# Mutating a minibinder against a Brachybacterium penicillin-binding C-terminal domain

The target was the penicillin-binding C-terminal domain-containing protein from Brachybacterium sp. UMB0905.

Target sequence: MGLGGAPALPSGSLLLENVHRSGGVVNAQVRLARAGTVRAYLWDGTTVLGALDATEHRGGNHRITVELAGKAADGATVRLVASLETANGTAAAASPVD

Starting minibinder: MSKKDEEEIQYVIQKLKRILRKIEKNGDDEKQLEKAVKILEELAKNNEELSDFVKSNIEQLKEAVKEKDYEKAKRLINLFIMLLIIFLPEISQ

Predicted structure:
Amino acid sequence: MGLGGAPALPSGSLLLENVHRSGGVVNAQVRLARAGTVRAYLWDGTTVLGALDATEHRGGNHRITVELAGKAADGATVRLVASLETANGTAAAASPVD
Amino acid sequence: MSKKDEEEIQYVIQKLKRILRKIEKNGDDEKQLEKAVKILEELAKNNEELSDFVKSNIEQLKEAVKEKDYEKAKRLINLFIMLLIIFLPEISQ
């Protein structure tokens, strides 16, 4: 096969918006082109600092909240890294947390 | 990034997803998780652009597997899949 594997979803299938920290949690708006399983992690480049376990969502706009369970390394940028998984493929996106 | 690099990354993503599906179906399996480590190490050998990325992030996965922290290992494999997808340019269209 010319593509070498399982299909990926188009890159716009999952978008992260308004990613921000409020106290001990990170909030984000996720825009989904279709229904599927959403996973999200807070990651400082070396350590996972929080996780939103697999959650089913319809297509459209949704809010997610991920608790911070640890401290980032000094000087590290914390990012929200998320995926939308469907039977036909996966999309992923990342955004820094302000 | 070349078409060969894109195909290799897609192949690695598919293999890692298959490992996670087997674990989901059959339960936690240290040998499947060690296979994920080896797949990622091979990617680092074969792809210069991803070598530093993999090397910087694989040690936590190796440690989680060694310590039998299977939930952490699965989360780290999912994170690798997400980051590899983000590295992919649009499939040639």

Every structure and every effect on binding below was a computational prediction, not a measurement.

## 1. D52K

Asp52, on the binder's third helix, had no lasting contact with the target. Engineered into the starting design, D52K was predicted to preserve binding. The lysine made no stable contact either, which probably explains why reversing the charge mattered so little.

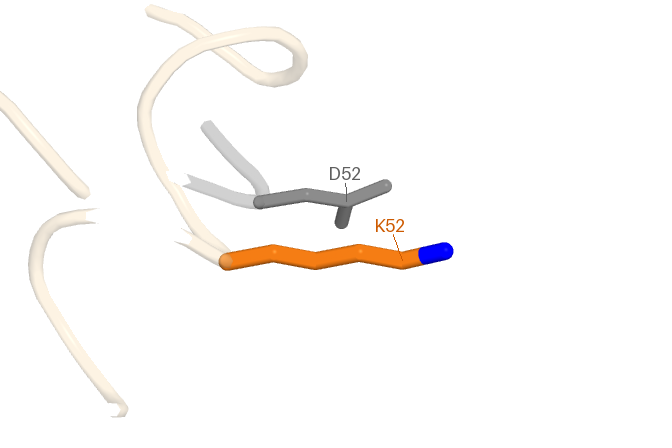
D52K, with no target residue near enough to draw; close-ups show old side chains in gray, new ones in orange and target residues in blue. Throughout, dashed lines are the polar contacts of just the one model drawn; only those that persist from model to model count as bonds in the text.

## 2. R75K

Arg75, on the binder's fourth helix, rested against the target's Tyr41 and Ala51. Modeled as R75K, the binder appeared to bind less well. Lysine kept only Tyr41, and the binder's Glu90 lost its hydrogen bond to target Ser11. Both side chains are positive, so shape may have mattered more than charge.

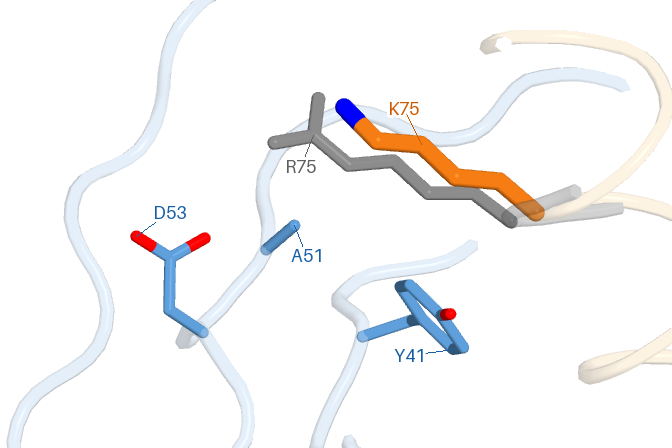
R75K beside target Tyr41, Ala51 and Asp53.

## 3. N57A, R75Y and L79I

The binder's Asn57 grazed target Trp43, Gly45 and Thr46, Arg75 lay on Tyr41 and Ala51, and Leu79 met Tyr41, Trp43 and Val81. Changing all three had no net predicted effect. Ala57 fell out of contact, Tyr75 added target Val48, and Ile79 traded Val81 for Val48. Gains and losses may have canceled out.

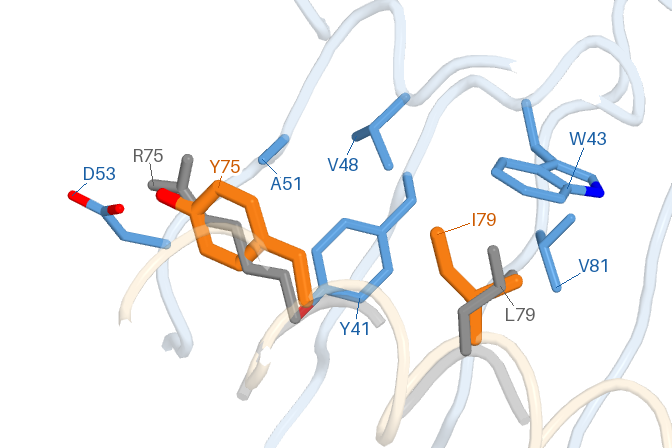
L79I and R75Y among target Tyr41, Trp43, Val48, Ala51 and Val81.

## 4. L79V

The binder's Leu79 sat on a hydrophobic patch formed by the target's Tyr41, Trp43 and Val81. Introduced alone, L79V was a setback for predicted binding. Valine still touched both aromatic rings but lost Val81, suggesting that it was too short to fill the site.

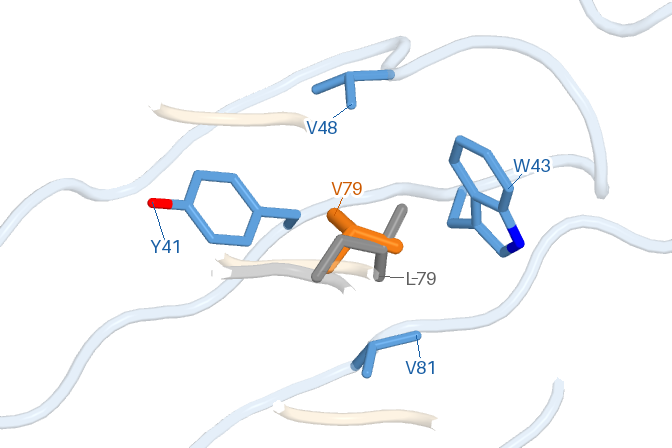
L79V with target Tyr41, Trp43, Val48 and Val81.

## 5. R75V, L79Q and L83I

Along the binder's fourth helix, Arg75 touched target Tyr41 and Ala51, Leu79 covered the hydrophobic patch, and Leu83 leaned on Trp43. Once all three were mutated, the binder was expected to grip far more loosely.

Its pose shifted: Val75 lost contact, Gln79 only skimmed target Val48 and Ala51, and Ile83 met Tyr41 and Trp43. A polar amide on a greasy surface was a plausible culprit, though no mutation was isolated.

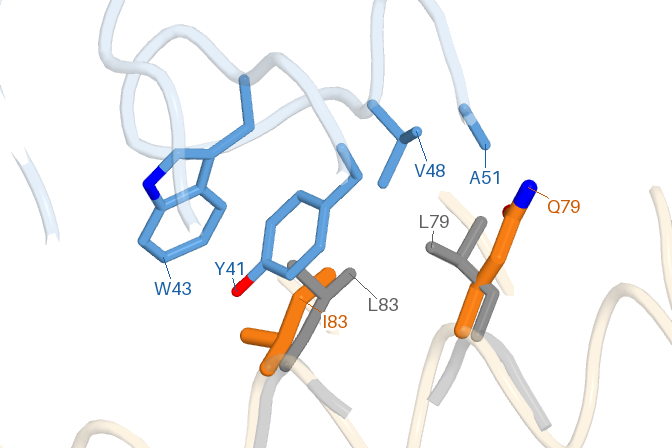
L83I and L79Q near target Tyr41, Trp43, Val48 and Ala51, with the old binder laid onto the new pose.

## 6. E7L, L76Y and L79E

The binder's Glu7 and Leu76 brushed target Leu3 and Val48, respectively, while Leu79 occupied the patch. This variant was predicted to bind much less tightly than the starting design. It had no reliable pose from which to read contacts. Burying glutamate's charge would be costly, but the other mutations may have contributed.

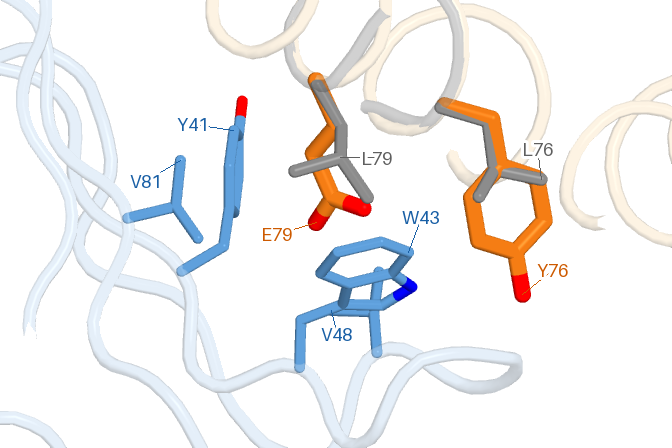
L79E and L76Y laid onto the earlier pose, beside target Tyr41, Trp43, Val48 and Val81.

## 7. I91Y

Ile91, near the binder's C-terminus, made no consistent contact. With I91Y built in, predicted binding held steady. Tyrosine reached the target's Ala8, Leu9 and Pro10, but hydrogen bonds from binder Gln14 to target Ala6 and binder Glu90 to target Ser11 disappeared, perhaps offsetting the gain.

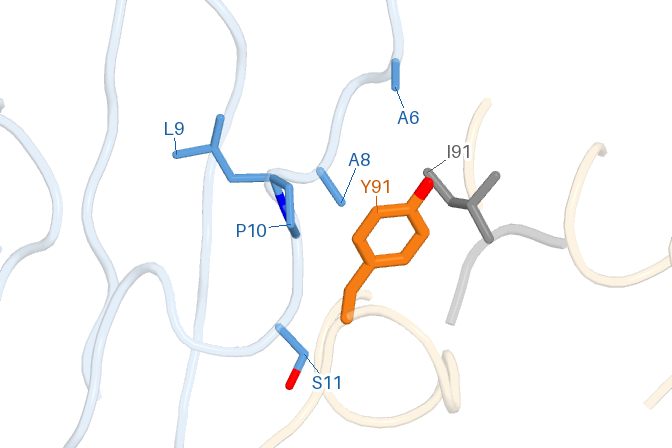
I91Y near target Ala8, Leu9, Pro10 and Ser11, with the old binder laid onto the new pose.

## 8. I86L

The binder's Ile86 lay along the target strand carrying Ala92, Ala93 and Ala94. In the model, I86L appeared to leave binding unaffected. Leucine kept Ala92 and Ala93, so a similar hydrophobic side chain seemed sufficient.

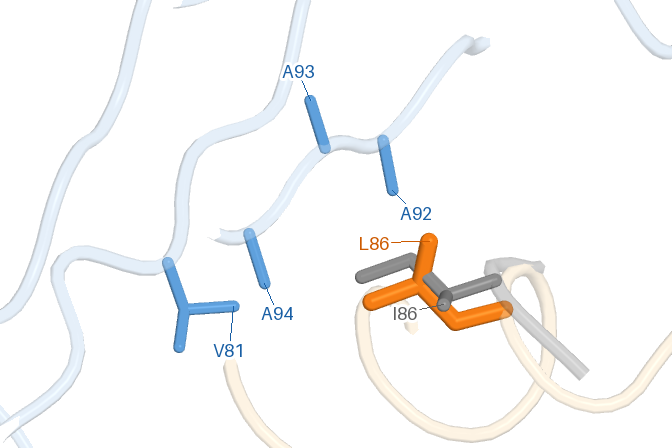
I86L against target Val81, Ala92, Ala93 and Ala94.

## 9. N78H, M82A and P89A

The binder's Asn78 touched target Tyr41, and Met82 spread across Arg39, Tyr41, Val81, Ala82, Ser83 and Ala92. Binder Pro89 had no stable contact. When the three were changed together, predicted binding improved, and this variant became the current lead.

His78 lay against target Arg39 and hydrogen-bonded to it, while the binder's new Ala82 made only faint contact. On helix 3, binder Phe53 gained packing on target Trp43, and Asn57 formed hydrogen bonds to Trp43 and the Gly45 backbone. Removing methionine's bulk may have let the helices settle differently, but the credit belonged to the set.

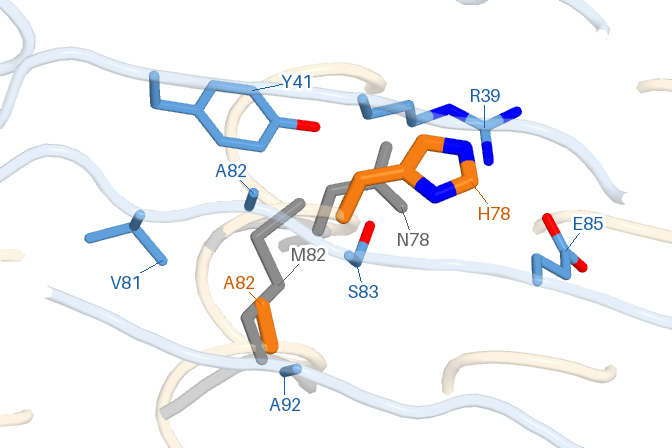
M82A and N78H near target Arg39, Tyr41, Val81, Ser83 and Ala92.

## 10. L79F

In the current lead, Leu79 still touched the target's Tyr41, Trp43 and Val81. Introducing L79F was an improvement for predicted binding, and it was carried forward as the current lead.

Phenylalanine kept those partners, added Val48 and made a backbone hydrogen bond to Tyr41. The binder's Gln60 and Leu76 also engaged target Val48. A flat, nonpolar ring probably filled this aromatic patch better than leucine.

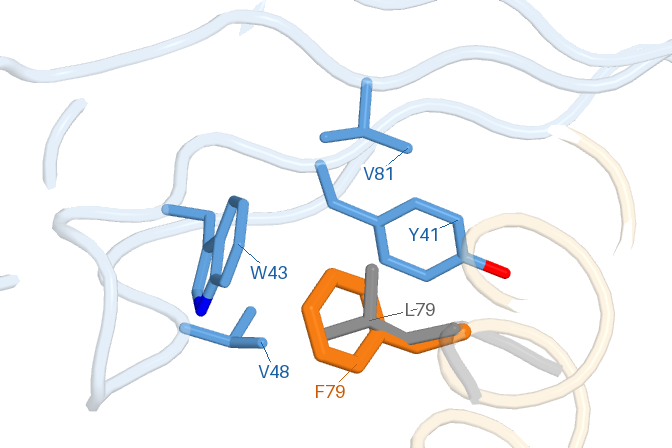
L79F among target Tyr41, Trp43, Val48 and Val81.

## 11. N26G, Q60N and R75L

The binder's Asn26 had no regular partner, Gln60 touched target Thr47 and Val48 and hydrogen-bonded to the Val48 backbone, and Arg75 lay on Tyr41 and Ala51. With all three replaced, the expected grip about matched the current lead's.

Gly26 stayed out of contact, Leu75 kept Tyr41, and Phe79 lost its backbone hydrogen bond. Asn60 bonded to target Thr47 and the Thr46 backbone, so the shorter amide apparently found substitutes in the same loop.

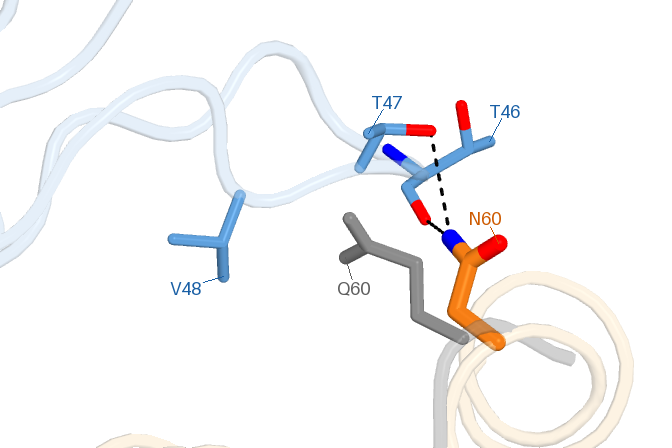
Q60N beside target Thr46, Thr47 and Val48.

## 12. I13A, F53L and N57T

The binder's Ile13 made no lasting contact, Phe53 touched target Trp43, and Asn57 hydrogen-bonded to Trp43 and the Gly45 backbone. This variant was predicted to bind about as tightly as the current lead. Ala13 remained unengaged, Leu53 still met Trp43, and Thr57 bonded to Trp43 and the Thr46 backbone. The replacements seemed to do the same jobs.

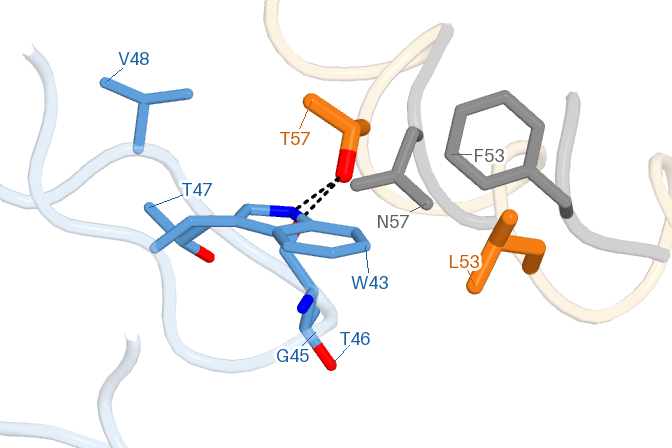
N57T and F53L near target Trp43, Gly45 and Thr46.

## 13. Q60K

The binder's Gln60 lay against target Thr47 and Val48, bonding to the latter's backbone. Engineered into the current lead, Q60K loosened predicted binding. Lysine merely grazed target Thr46 and Thr47, and binder Phe79 lost its backbone hydrogen bond. This loop likely suited a neutral amide, which can both donate and accept hydrogen bonds, better than a long, charged side chain.

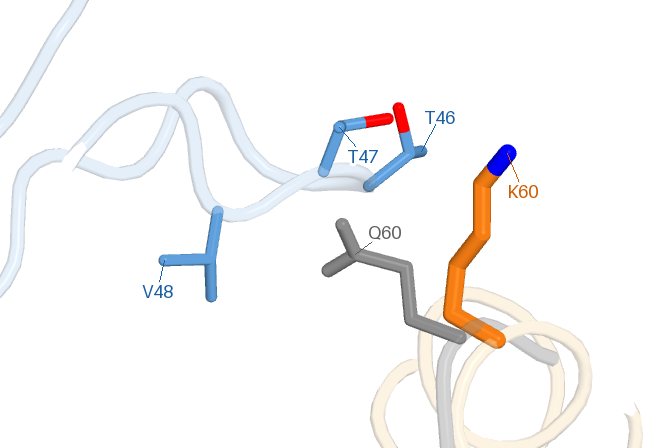
Q60K beside target Thr46, Thr47 and Val48.

## 14. R75L

The binder's Arg75 rested on target Tyr41 and Ala51. Modeled on its own, R75L appeared to make little difference to binding. Leucine kept both contacts, suggesting that this position supplied packing and did not need a charge.

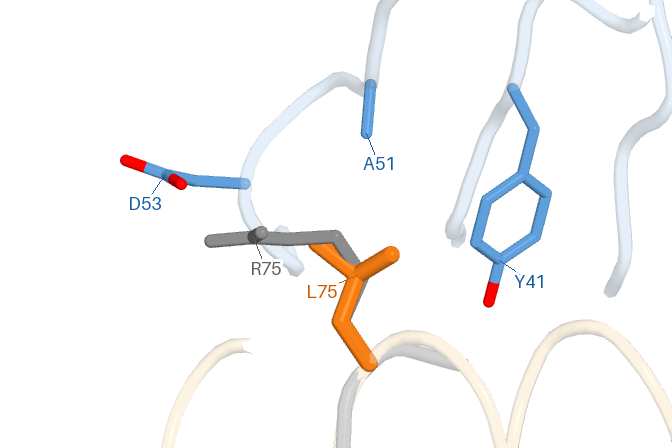
R75L with target Tyr41, Ala51 and Asp53.

## 15. F79N

The binder's Phe79 covered target Tyr41, Trp43, Val48 and Val81. The change to F79N brought a severe predicted impairment, and no dependable pose emerged. Small, polar asparagine presumably could not replace the ring's hydrophobic surface.

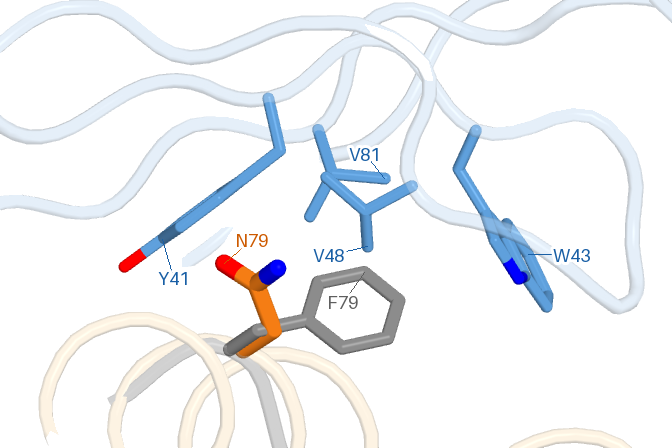
F79N laid onto the earlier pose, among target Tyr41, Trp43, Val48 and Val81.

## 16. S56Q, L83V and I85W

The binder's Ser56 brushed target Thr46, Leu83 touched Trp43 and Val81, and Ile85 lay along Thr90, Ala91 and Ala92. Introduced together, these mutations were neutral for predicted binding.

Gln56 made only light contact and Val83 lost Trp43, while Trp85 spanned target Ala6, Pro7, Ala8 and Thr90. Binder Lys17 swapped its hydrogen bond to target Thr90 for a salt bridge with Glu85. The new contacts may have balanced the lost ones.

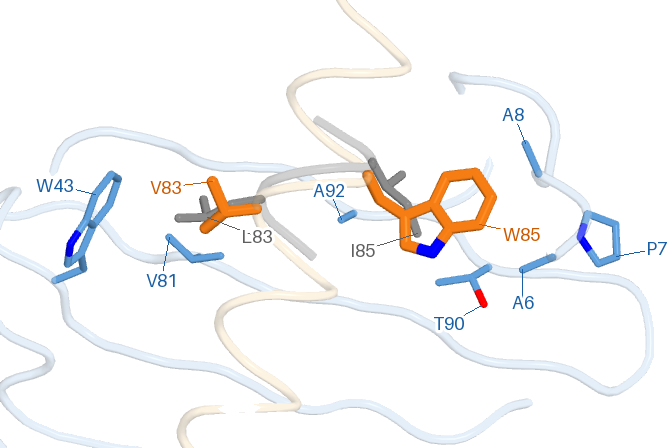
I85W and L83V near target Ala6, Pro7, Ala8, Trp43, Val81 and Thr90.

## 17. I13K, S56T and F79Q

The binder's Ile13 was unengaged, Ser56 skimmed target Thr46, and Phe79 filled the hydrophobic patch. Once these mutations were made, the expected grip was far looser than the current lead's.

Lys13 found no stable partner and Thr56 met target Thr46. Gln79 kept Tyr41 and Val48 but lost Trp43 and Val81, and binder Asn57 also left Trp43. Given the F79N result, losing the ring was the likeliest cause.

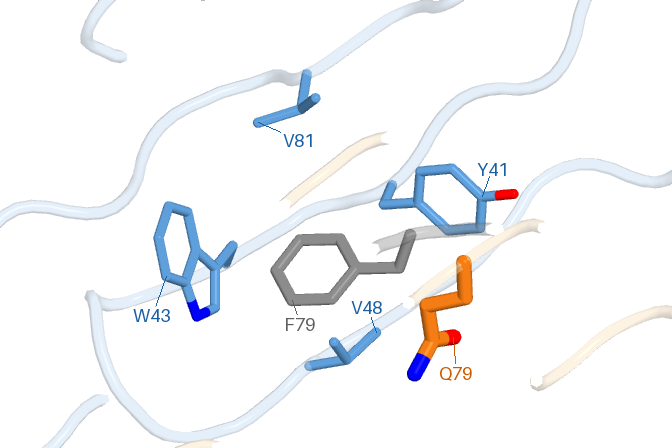
F79Q among target Tyr41, Trp43, Val48 and Val81.

## 18. I13W, F53T and S56H

The binder's Ile13 had no steady partner, Phe53 leaned on target Trp43, and Ser56 lightly touched Thr46. This variant was predicted to bind far less tightly than the current lead. Yet Trp13 reached target Pro7 and Ala8, Thr53 kept Trp43, and His56 met Thr46. Binder Ile85 lost target Ala91, but the contacts did not explain so large a drop.

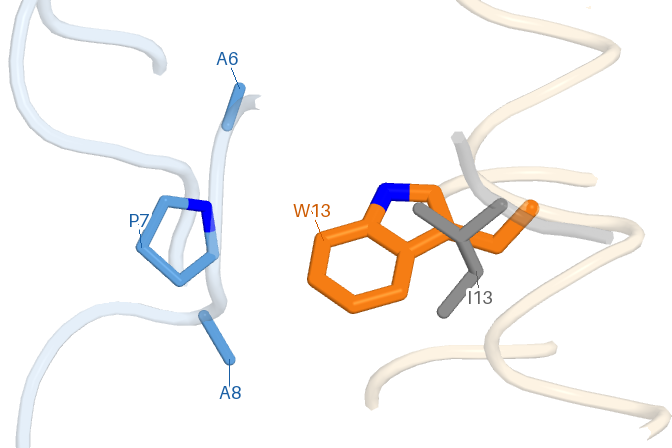
I13W beside target Ala6, Pro7 and Ala8.

## 19. F79W

The binder's Phe79 touched target Tyr41, Trp43, Val48 and Val81, with a backbone hydrogen bond to Tyr41. Built into the current lead, F79W weakened predicted binding. Tryptophan touched the same residues but lacked that bond. Its larger ring system may have been too bulky to sit as well.

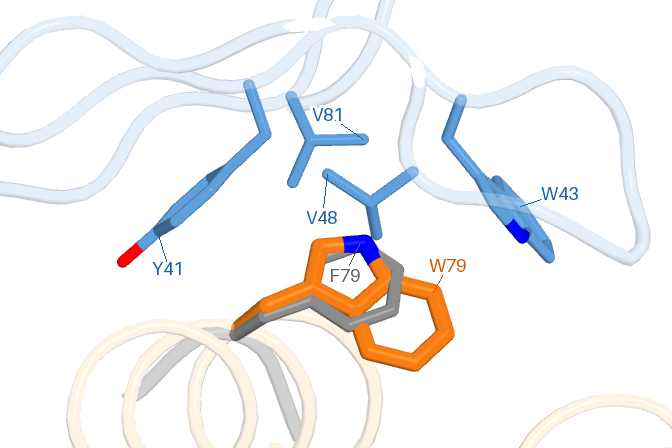
F79W among target Tyr41, Trp43, Val48 and Val81.

## What this target wants from a binder

The best design was variant 10, carrying N78H, L79F, M82A and P89A. It was predicted to bind far better than the starting design, with a confidently modeled interface.

Final sequence: MSKKDEEEIQYVIQKLKRILRKIEKNGDDEKQLEKAVKILEELAKNNEELSDFVKSNIEQLKEAVKEKDYEKAKRLIHFFIALLIIFLAEISQ

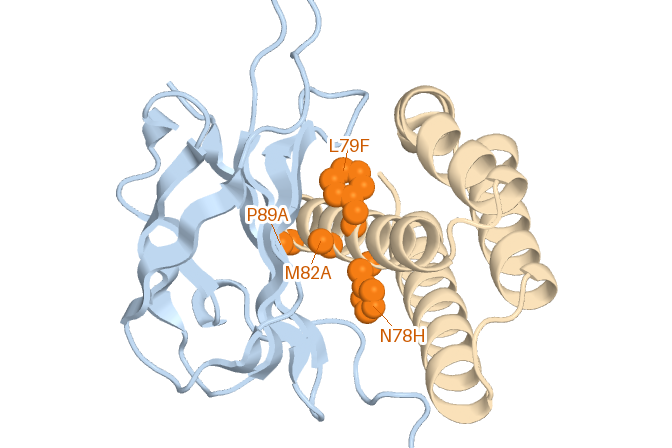
The final complex, with the target in pale blue, the binder in pale orange and side chains that differ from the start as orange spheres.

Above all, the predictions favored a well-sized hydrophobic side chain at binder position 79, facing target Tyr41, Trp43, Val48 and Val81. Phenylalanine did best, ahead of leucine and tryptophan, and valine fell short of leucine.

Around that anchor, they favored nonpolar packing from binder Phe53 and Leu83 on target Trp43, and from Ile85 and Ile86 along the target's Thr90 to Ala94 strand. Position 86 also accepted leucine, as did position 75. Neutral hydrogen-bonding side chains suited binder positions 57 and 60, facing target Trp43 and the following loop. His78, paired with target Arg39, was favored only as a set with the binder's Ala82 and Ala89.

The predictions argued against lysine at binder positions 60 and 75, and against the combination of I13W, F53T and S56H. Most consistently, every variant with a polar or charged side chain at position 79 fared far worse.